Biochemist: How can a binder cover a greasy patch while accommodating the charges around it? That is the problem on the nucleoside diphosphate kinase regulator from Hoeflea.

The target: MQQTARRKPRITICESDYNRLSNIAAAFAQRSPEIAANLSAEIDRARIVSDTSLDTAIVRMGSAVTYTVDGNPEKTVTLVYPGDADIEAGRISITTPVGTALIGLKAGQSISFAARTGKIHDLTVVQVMQARQPAAAQ

The starting minibinder: MSYEEFIKVFYRELKKAKNPEELEKYVEKLSDEDLEDLAFFVEFYANDPNNPRFEIMIDASEEFLKRKGFIQ

A model of the two together, with the target as the first chain:
């Protein structure tokens, strides 16, 4: 029996996010090696661009992201660093399964990722809104 | 109740719980709709080691959710 091929689109991450996320993956290696490995696997395959060159449709740290998993209803979260997580405000850490799956994707892209239990799911990005409000987004 | 509204309510109960056993009683009373939303949260958000309440939540809910067929 052959597993369904995993979706692994090229992701793009700005330089400052890459540097900080690398440090976070290293910090988690001892206490949560699975988290560190998942995060490292994503950022290590990324195309890295300057902070000002990152397409505004691409998920970056601080983005508000609308997405679906396996055809479930849409959900909207803000992607944050671990110390800034706030469940009631919809701020999810980069270290969560969804958080790690979201970084570097563009609206319309899909990726296969593992849930906390290890089962493979598909996530699709529907919309990306950046933390700074572009004039058109007000 | 929406997913986001449910998670806010659930998280308040999670913060109050002294141990997994207290939260388990609350989980066992949830409707199937709320259990579907809880399962989504447990599967996709609940591994942040900077939030120690997640360990209590997993201990209180994961086996029940598996038995009921909401997660694997």
């Amino acid at each position: 029996m052959q597993q369904t091929a995993r979706r692994k689109p090229r992701i793009t991450i700005c330089e400052s996010d890459y540097n900080r996320l690398s440090n976070i993956a290293a910090a988690f290696a001892q206490r949560s090696p699975e988290i560190a490995a998942n995060l490292s696997a994503e950022i290590d395959r990324a195309r890295i661009v300057s902070d000002t060159s990152l397409d505004t449709a691409i998920v970056r740290m601080g983005s508000a992201v609308t997405y679906t998993v396996d055809g479930n209803p849409e959900k909207t979260v803000t992607l944050v660093y671990p110390g800034d997580a706030d469940i009631e405000a919809g701020r999810i850490s980069i270290t969560t399964p969804v958080g790690t799956a979201l970084i570097g994707l563009k609206a319309g892209q899909s990726i296969s990722f593992a849930a906390r239990t290890g089962k493979i799911h598909d996530l699709t990005v529907v919309q990306v809104m950046q933390a700074r409000q572009p004039a058109a987004a007000q | 109740m929406s997913y986001e509204e449910f998670i806010k309510v659930f998280y308040r109960e999670l913060k109050k719980a002294k141990n997994p056993e207290e939260l388990e009683k609350y989980v066992e009373k949830l409707s199937d709709e709320d259990l579907e939303d809880l399962a989504f949260f447990v599967e996709f958000y609940a591994n942040d080691p900077n939030n120690p309440r997640f360990e209590i939540m997993i201990d209180a809910s994961e086996e029940f959710l598996k038995r009921k067929g909401f997660i694997q």

Structural biologist: Every structure and outcome here is a computed prediction, not a laboratory measurement. Each round substitutes binder residues in the parent, the best design so far.

Biochemist: Round one makes Phe40Ile, Phe44Tyr and Tyr45Arg. Phe40 rests on target Val69, Asn72 and Lys75, Phe44 sits among target Val69, Val98, Phe113, Ala115 and His121, and Tyr45 hydrogen-bonds to target Tyr67. Gain or loss for binding?

Structural biologist: A large predicted loss, with no reliable placement. These substitutions in helix 3 may disrupt hydrophobic packing, but their effects cannot be separated.

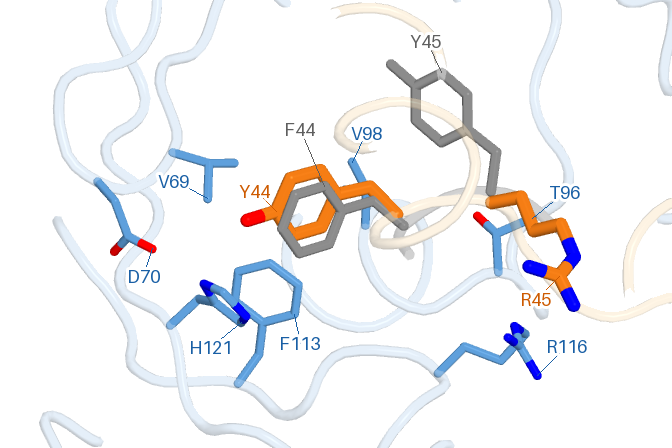
Phe44Tyr and Tyr45Arg overlaid on the parent's pose, with old side chains gray, new ones orange, and target residues, including Val98 and Phe113, blue. The close-ups each come from a single predicted structure, whose polar contacts are dashed; some don't hold up in repeat predictions, and the text doesn't count them.

Biochemist: How do Tyr3Asp, Asn47Ile and Asn50Val alter recognition? Tyr3 touches target Lys75, while the loop asparagines hydrogen-bond to the target's Thr95 backbone and Arg31, respectively.

Structural biologist: Predicted recognition worsens. Asp3 gains a salt bridge to target Lys75 and Ile47 meets target Thr96 and Pro97, but losing both loop hydrogen bonds probably outweighs that.

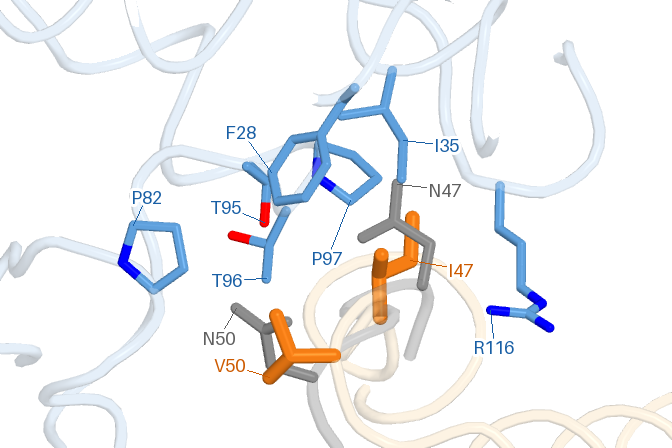
Asn47Ile and Asn50Val near target Phe28, Thr95 and Pro97.

Biochemist: Tyr3Gln, Phe44Tyr and Asn47Met revisit the contacts with the target's Lys75, hydrophobic pocket and Thr95. Is binding tightened or loosened?

Structural biologist: Greatly loosened, the prediction suggests, with no clear arrangement. Tyrosine's hydroxyl may suit the pocket poorly, and methionine cannot reproduce asparagine's hydrogen bonding.

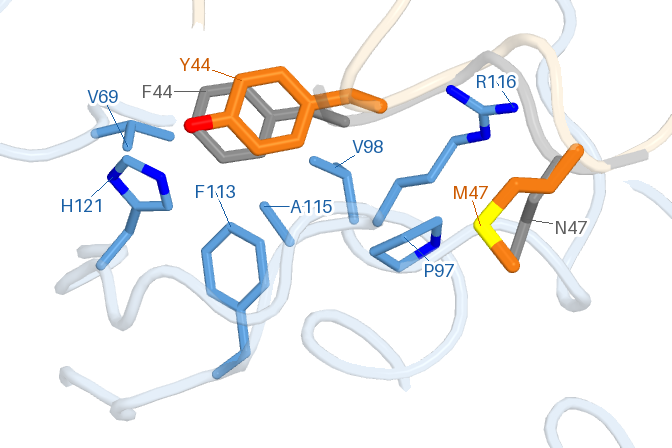
Phe44Tyr and Asn47Met near target Pro97, Val98 and Phe113.

Biochemist: Can Phe41Ser with Val42Ala out-bind the parent? Phe41 covers target Ile87, and Val42's backbone hydrogen-bonds to target Arg116.

Structural biologist: No, it is predicted to fall far short, without docking convincingly. Smaller side chains may uncover target Ile87 or undermine the binder's own packing.

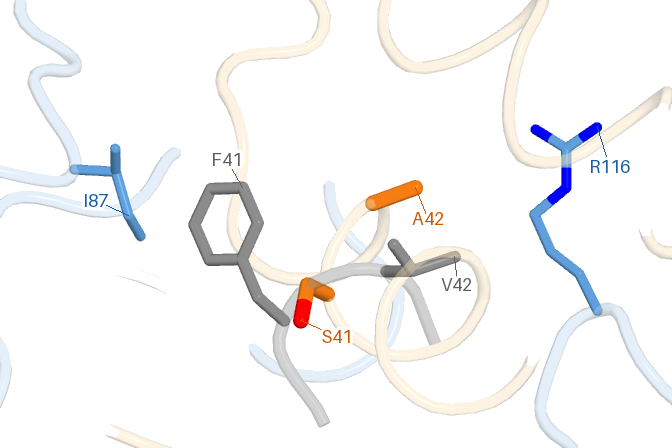
Phe41Ser and Val42Ala near target Ile87 and Arg116.

Biochemist: Do Phe40Asp and Asp48Pro strengthen or weaken the complex? Phe40 lies against target Val69, whereas loop residue Asp48 only grazes the target.

Structural biologist: They weaken the modelled complex severely, leaving its geometry uncertain. A charge replacing the ring could be costly to bury, and proline might distort the loop.

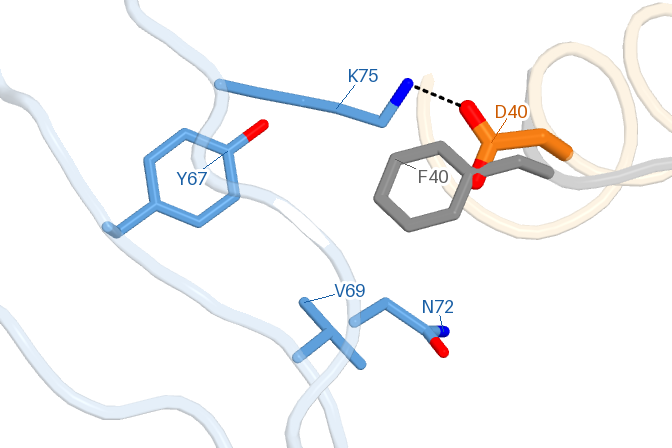
Phe40Asp near target Val69, Asn72 and Lys75.

Biochemist: Phe44Tyr changes the pocket residue, and Glu62Ser replaces a salt-bridge partner of target Arg116. Is that a gain or a loss?

Structural biologist: A heavy computed loss, with no dependable pose. Every variant containing Phe44Tyr fares badly, which casts suspicion on the hydroxyl, although it never appears alone.

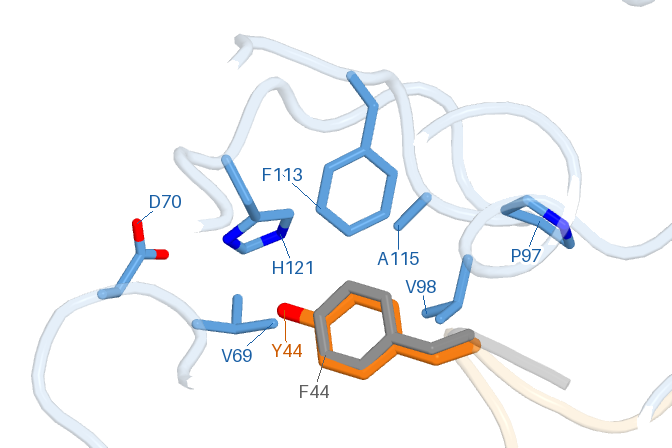
Phe44Tyr among target Val69, Val98, Phe113 and His121.

Biochemist: What happens to recognition with Phe40Ile, Glu43Arg and Ile58Val? Phe40 contacts target Val69, Glu43 hydrogen-bonds to target Thr117, and Ile58 leans on target Arg116.

Structural biologist: It worsens sharply in the prediction, and the contacts are unresolved. Arg43 might repel target Arg116, while isoleucine may substitute poorly for the flat ring.

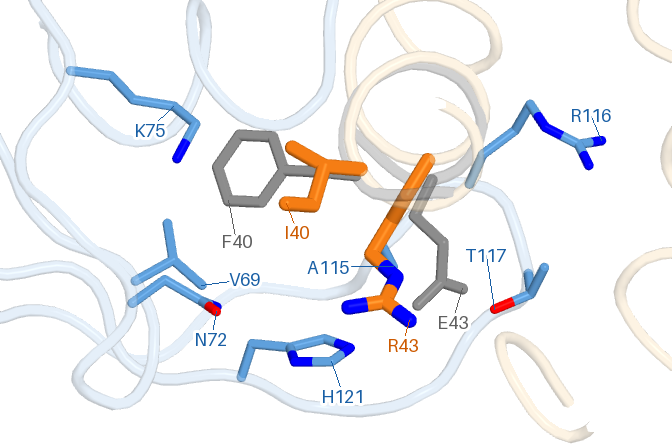
Glu43Arg and Phe40Ile overlaid on the parent's pose near target Val69 and Arg116.

Biochemist: Do Asp34Gln and Glu43Leu tighten or loosen binding? Asp34 has no lasting target contact; Glu43 touches target Ala115 as well as bonding to Thr117.

Structural biologist: They are predicted to tighten it greatly, and both enter the parent. Leu43 nestles against target Ala115 and Thr117, keeping the backbone hydrogen bond to Arg116, while binder Phe40 gains target Tyr67. Leucine is probably easier to bury than glutamate, though Gln34 may contribute.

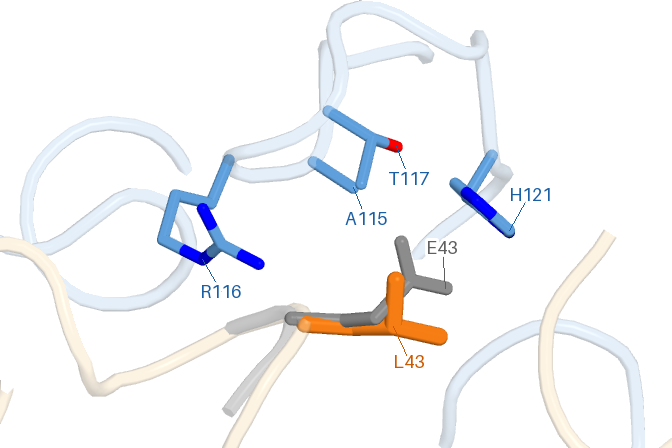
Glu43Leu beside target Ala115, Arg116 and Thr117.

Biochemist: Can Tyr3Arg, Phe41Lys and Val42Ile together beat this parent? The old residues contact target Lys75, Ile87 and Arg116, respectively.

Structural biologist: No, predicted binding falls far short, with no credible placement. Lysine seems a poor partner for target Ile87, and Arg3 may repel target Lys75.

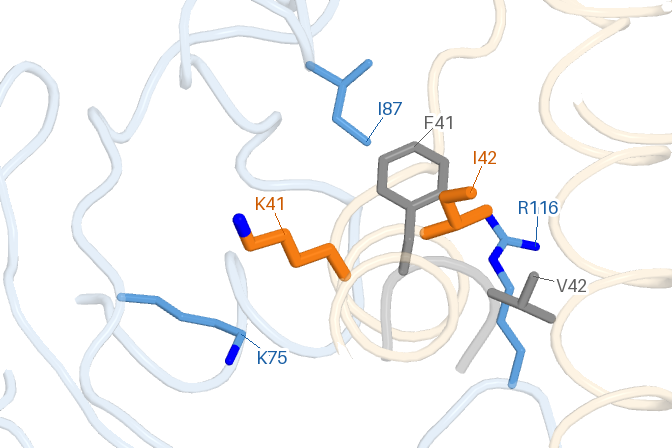
Phe41Lys and Val42Ile near target Lys75, Ile87 and Arg116.

Biochemist: Is the complex stronger or weaker with Asn47Gly and Asn51Asp? Asn47 bonds to the target's Thr95 backbone and touches its Pro97 and Arg116; Asn51 has no regular target partner.

Structural biologist: Much weaker, as modelled, and no clear pose emerges. Glycine removes the contacting side chain and may make the loop too flexible.

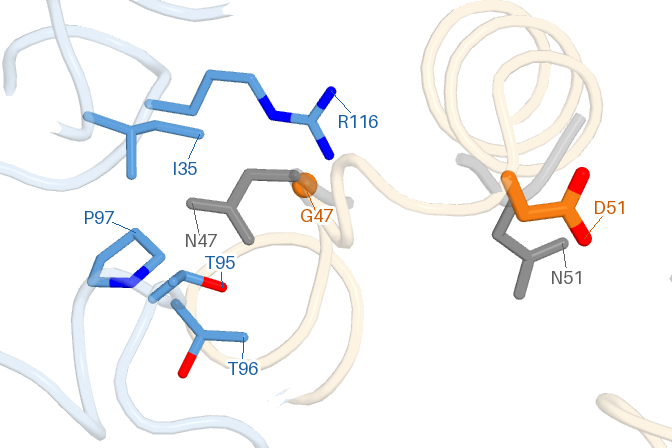
Asn47Gly and Asn51Asp with target Thr95, Pro97 and Arg116.

Biochemist: Are Glu4Gln, Tyr45Glu and Pro52Glu a gain or a loss? Glu4 brushes target Lys75 and Thr76. Tyr45 bonds to target Tyr67 and touches Val77, Ile92 and Val98 there. Pro52 makes no consistent contact.

Structural biologist: A predicted gain, and all three carry forward. Glu45 gives up the ring's packing but keeps the bond to target Tyr67. Gln4 hydrogen-bonds to the target backbone at Ile87 and Glu88, Glu52 stays unengaged, and binder Glu55 pairs with target Arg116. The new polar contacts plausibly outweigh those lost.

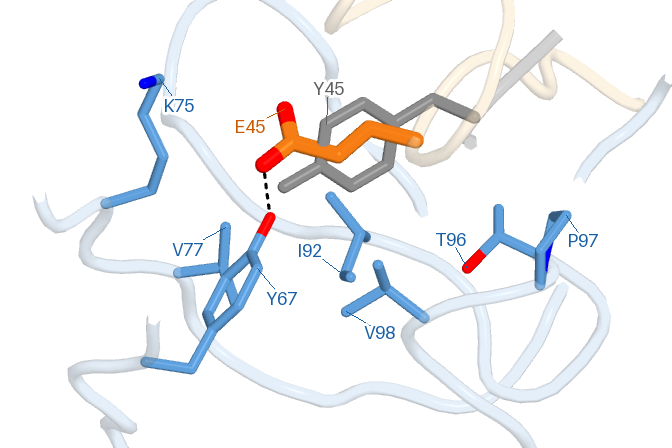
Tyr45Glu near target Tyr67, Val77 and Ile92.

Biochemist: How does recognition respond to Gln4Glu and Glu45Tyr, reverting those hydrogen-bonding residues, plus Asp48Asn? Asp48 now rests on target Ile87.

Structural biologist: Computed recognition worsens greatly. Glu4 loses the backbone bonds, Tyr45 touches target Ile92 and Thr96 without bonding to Tyr67, and Asn48 disengages. Salt bridges from binder Glu55 and Asp59 to target Arg116 also vanish, suggesting an interdependent polar network.

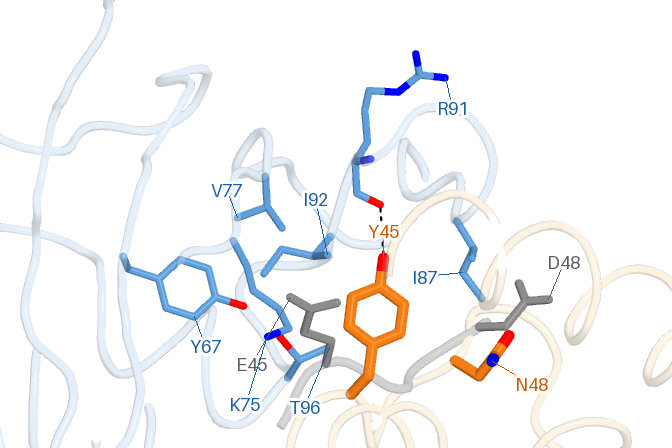
Glu45Tyr and Asp48Asn near target Tyr67, Ile87 and Ile92.

Biochemist: With Phe41Ile, Val42Tyr and Phe44Ile, is binding tighter or looser? The rings meet the target's Ile87 and pocket, while Val42 now only skims target Arg116.

Structural biologist: Far looser by prediction, with no trustworthy pose. Hydrophobicity alone may not replace the rings' shape, or Tyr42 may crowd its neighbours.

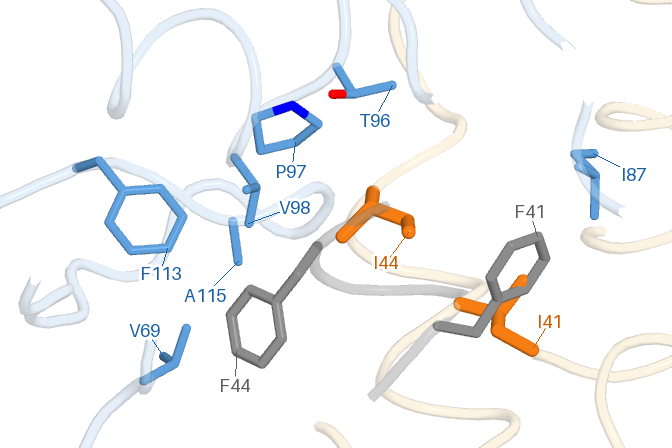
Phe41Ile and Phe44Ile overlaid on the parent's pose near target Ile87, Val98 and Phe113.

Biochemist: Can Lys8Arg with Glu62Met out-bind the parent? Lys8, in helix 1, touches target Glu88; Glu62, in helix 4, forms a salt bridge with target Arg116.

Structural biologist: Yes, it is expected to, and it becomes the parent. Arg8 adds a hydrogen bond to the target's Glu88 backbone. Met62 lies against target Arg116, which gains a bond to binder Ala46's backbone. With binder Glu55 and Asp59 already pairing with that arginine, another acid may be dispensable.

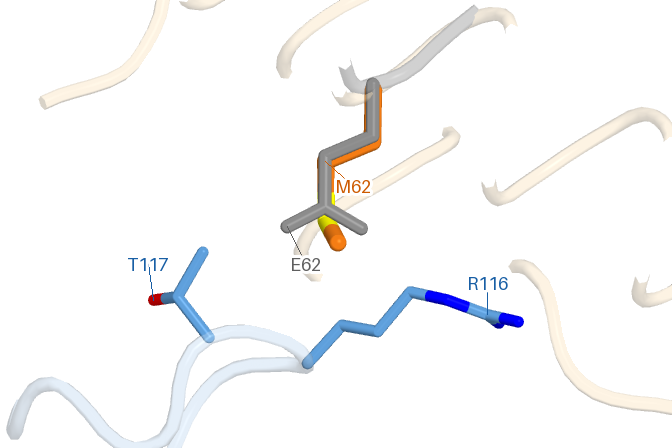
Glu62Met beside target Arg116 and Thr117.

Biochemist: Do Glu45Trp, Asn47Ser and Glu55Trp strengthen or weaken the complex? The old residues make polar contacts with target Tyr67, Thr95 and Arg116, respectively.

Structural biologist: They weaken it greatly in the model, leaving the placement doubtful. Bulky tryptophans probably disrupt those pairings, and serine may be too short.

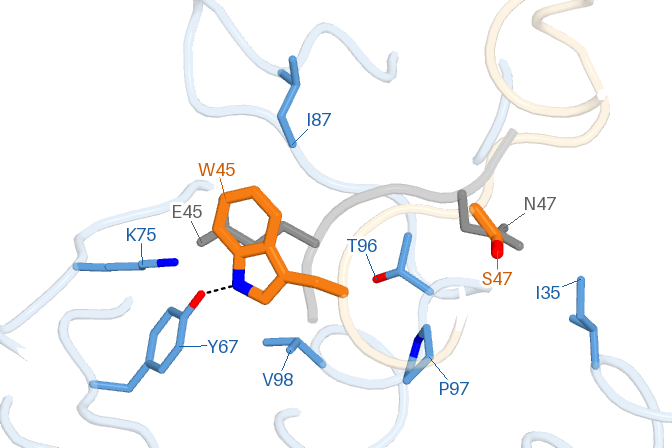
Glu45Trp and Asn47Ser near target Tyr67, Thr96 and Pro97.

Biochemist: Gain or loss for Arg8Lys, Phe44Ala and Asp59Ser? These positions engage the target's Glu88, pocket and Arg116, respectively.

Structural biologist: A large predicted loss, and the binder shifts. Ala44 keeps the backbone hydrogen bond to target Val98 but loses the pocket packing, while binder Phe40 reaches target Val98 and Phe113. Lys8 loses arginine's hydrogen bond, and Ser59 disengages. The missing ring is a likely contributor.

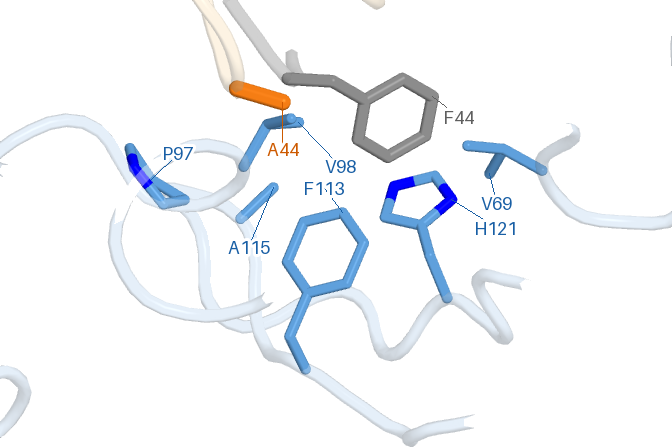
Phe44Ala among target Val69, Val98, Phe113 and His121.

Biochemist: Which design is best overall?

Structural biologist: The one carrying Glu4Gln, Lys8Arg, Asp34Gln, Glu43Leu, Tyr45Glu, Pro52Glu and Glu62Met. It is predicted to bind far better than the start, with a confidently modelled interface.

Its sequence: MSYQEFIRVFYRELKKAKNPEELEKYVEKLSDEQLEDLAFFVLFEANDPNNERFEIMIDASMEFLKRKGFIQ

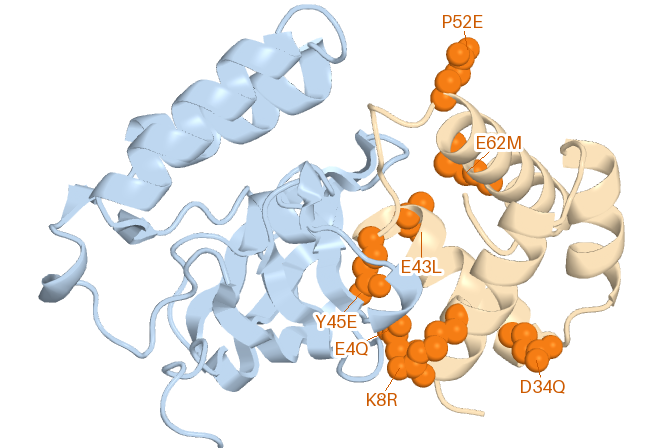
The final complex, target pale blue and binder pale orange, with side chains that differ from the start as orange spheres.

Biochemist: So what does this target want from a binder?

Structural biologist: The substitutions come in groups, so individual preferences are inferences. The predictions favor a hydrophobic centre on helix 3: Phe44 in the pocket, Phe40 against target Tyr67 and Val69, Phe41 on target Ile87, and Leu43 against target Ala115 and Thr117.

Around it, they favor matched polar partners. Binder Gln4 and Arg8 donate hydrogen bonds to the target backbone around Glu88, whose charge is met by binder Arg12 and Lys15. Binder Glu45, Asn47 and Asn50 bond to target Tyr67, Thr95 and Arg31. Target Arg116 takes both acids, at binder positions 55 and 59, and nonpolar packing, at 58 and 62.

They disfavor designs that shrink, charge or hydroxylate the central phenylalanines, strip the loop of its hydrogen bonds, or remove the acids at binder positions 55 and 59.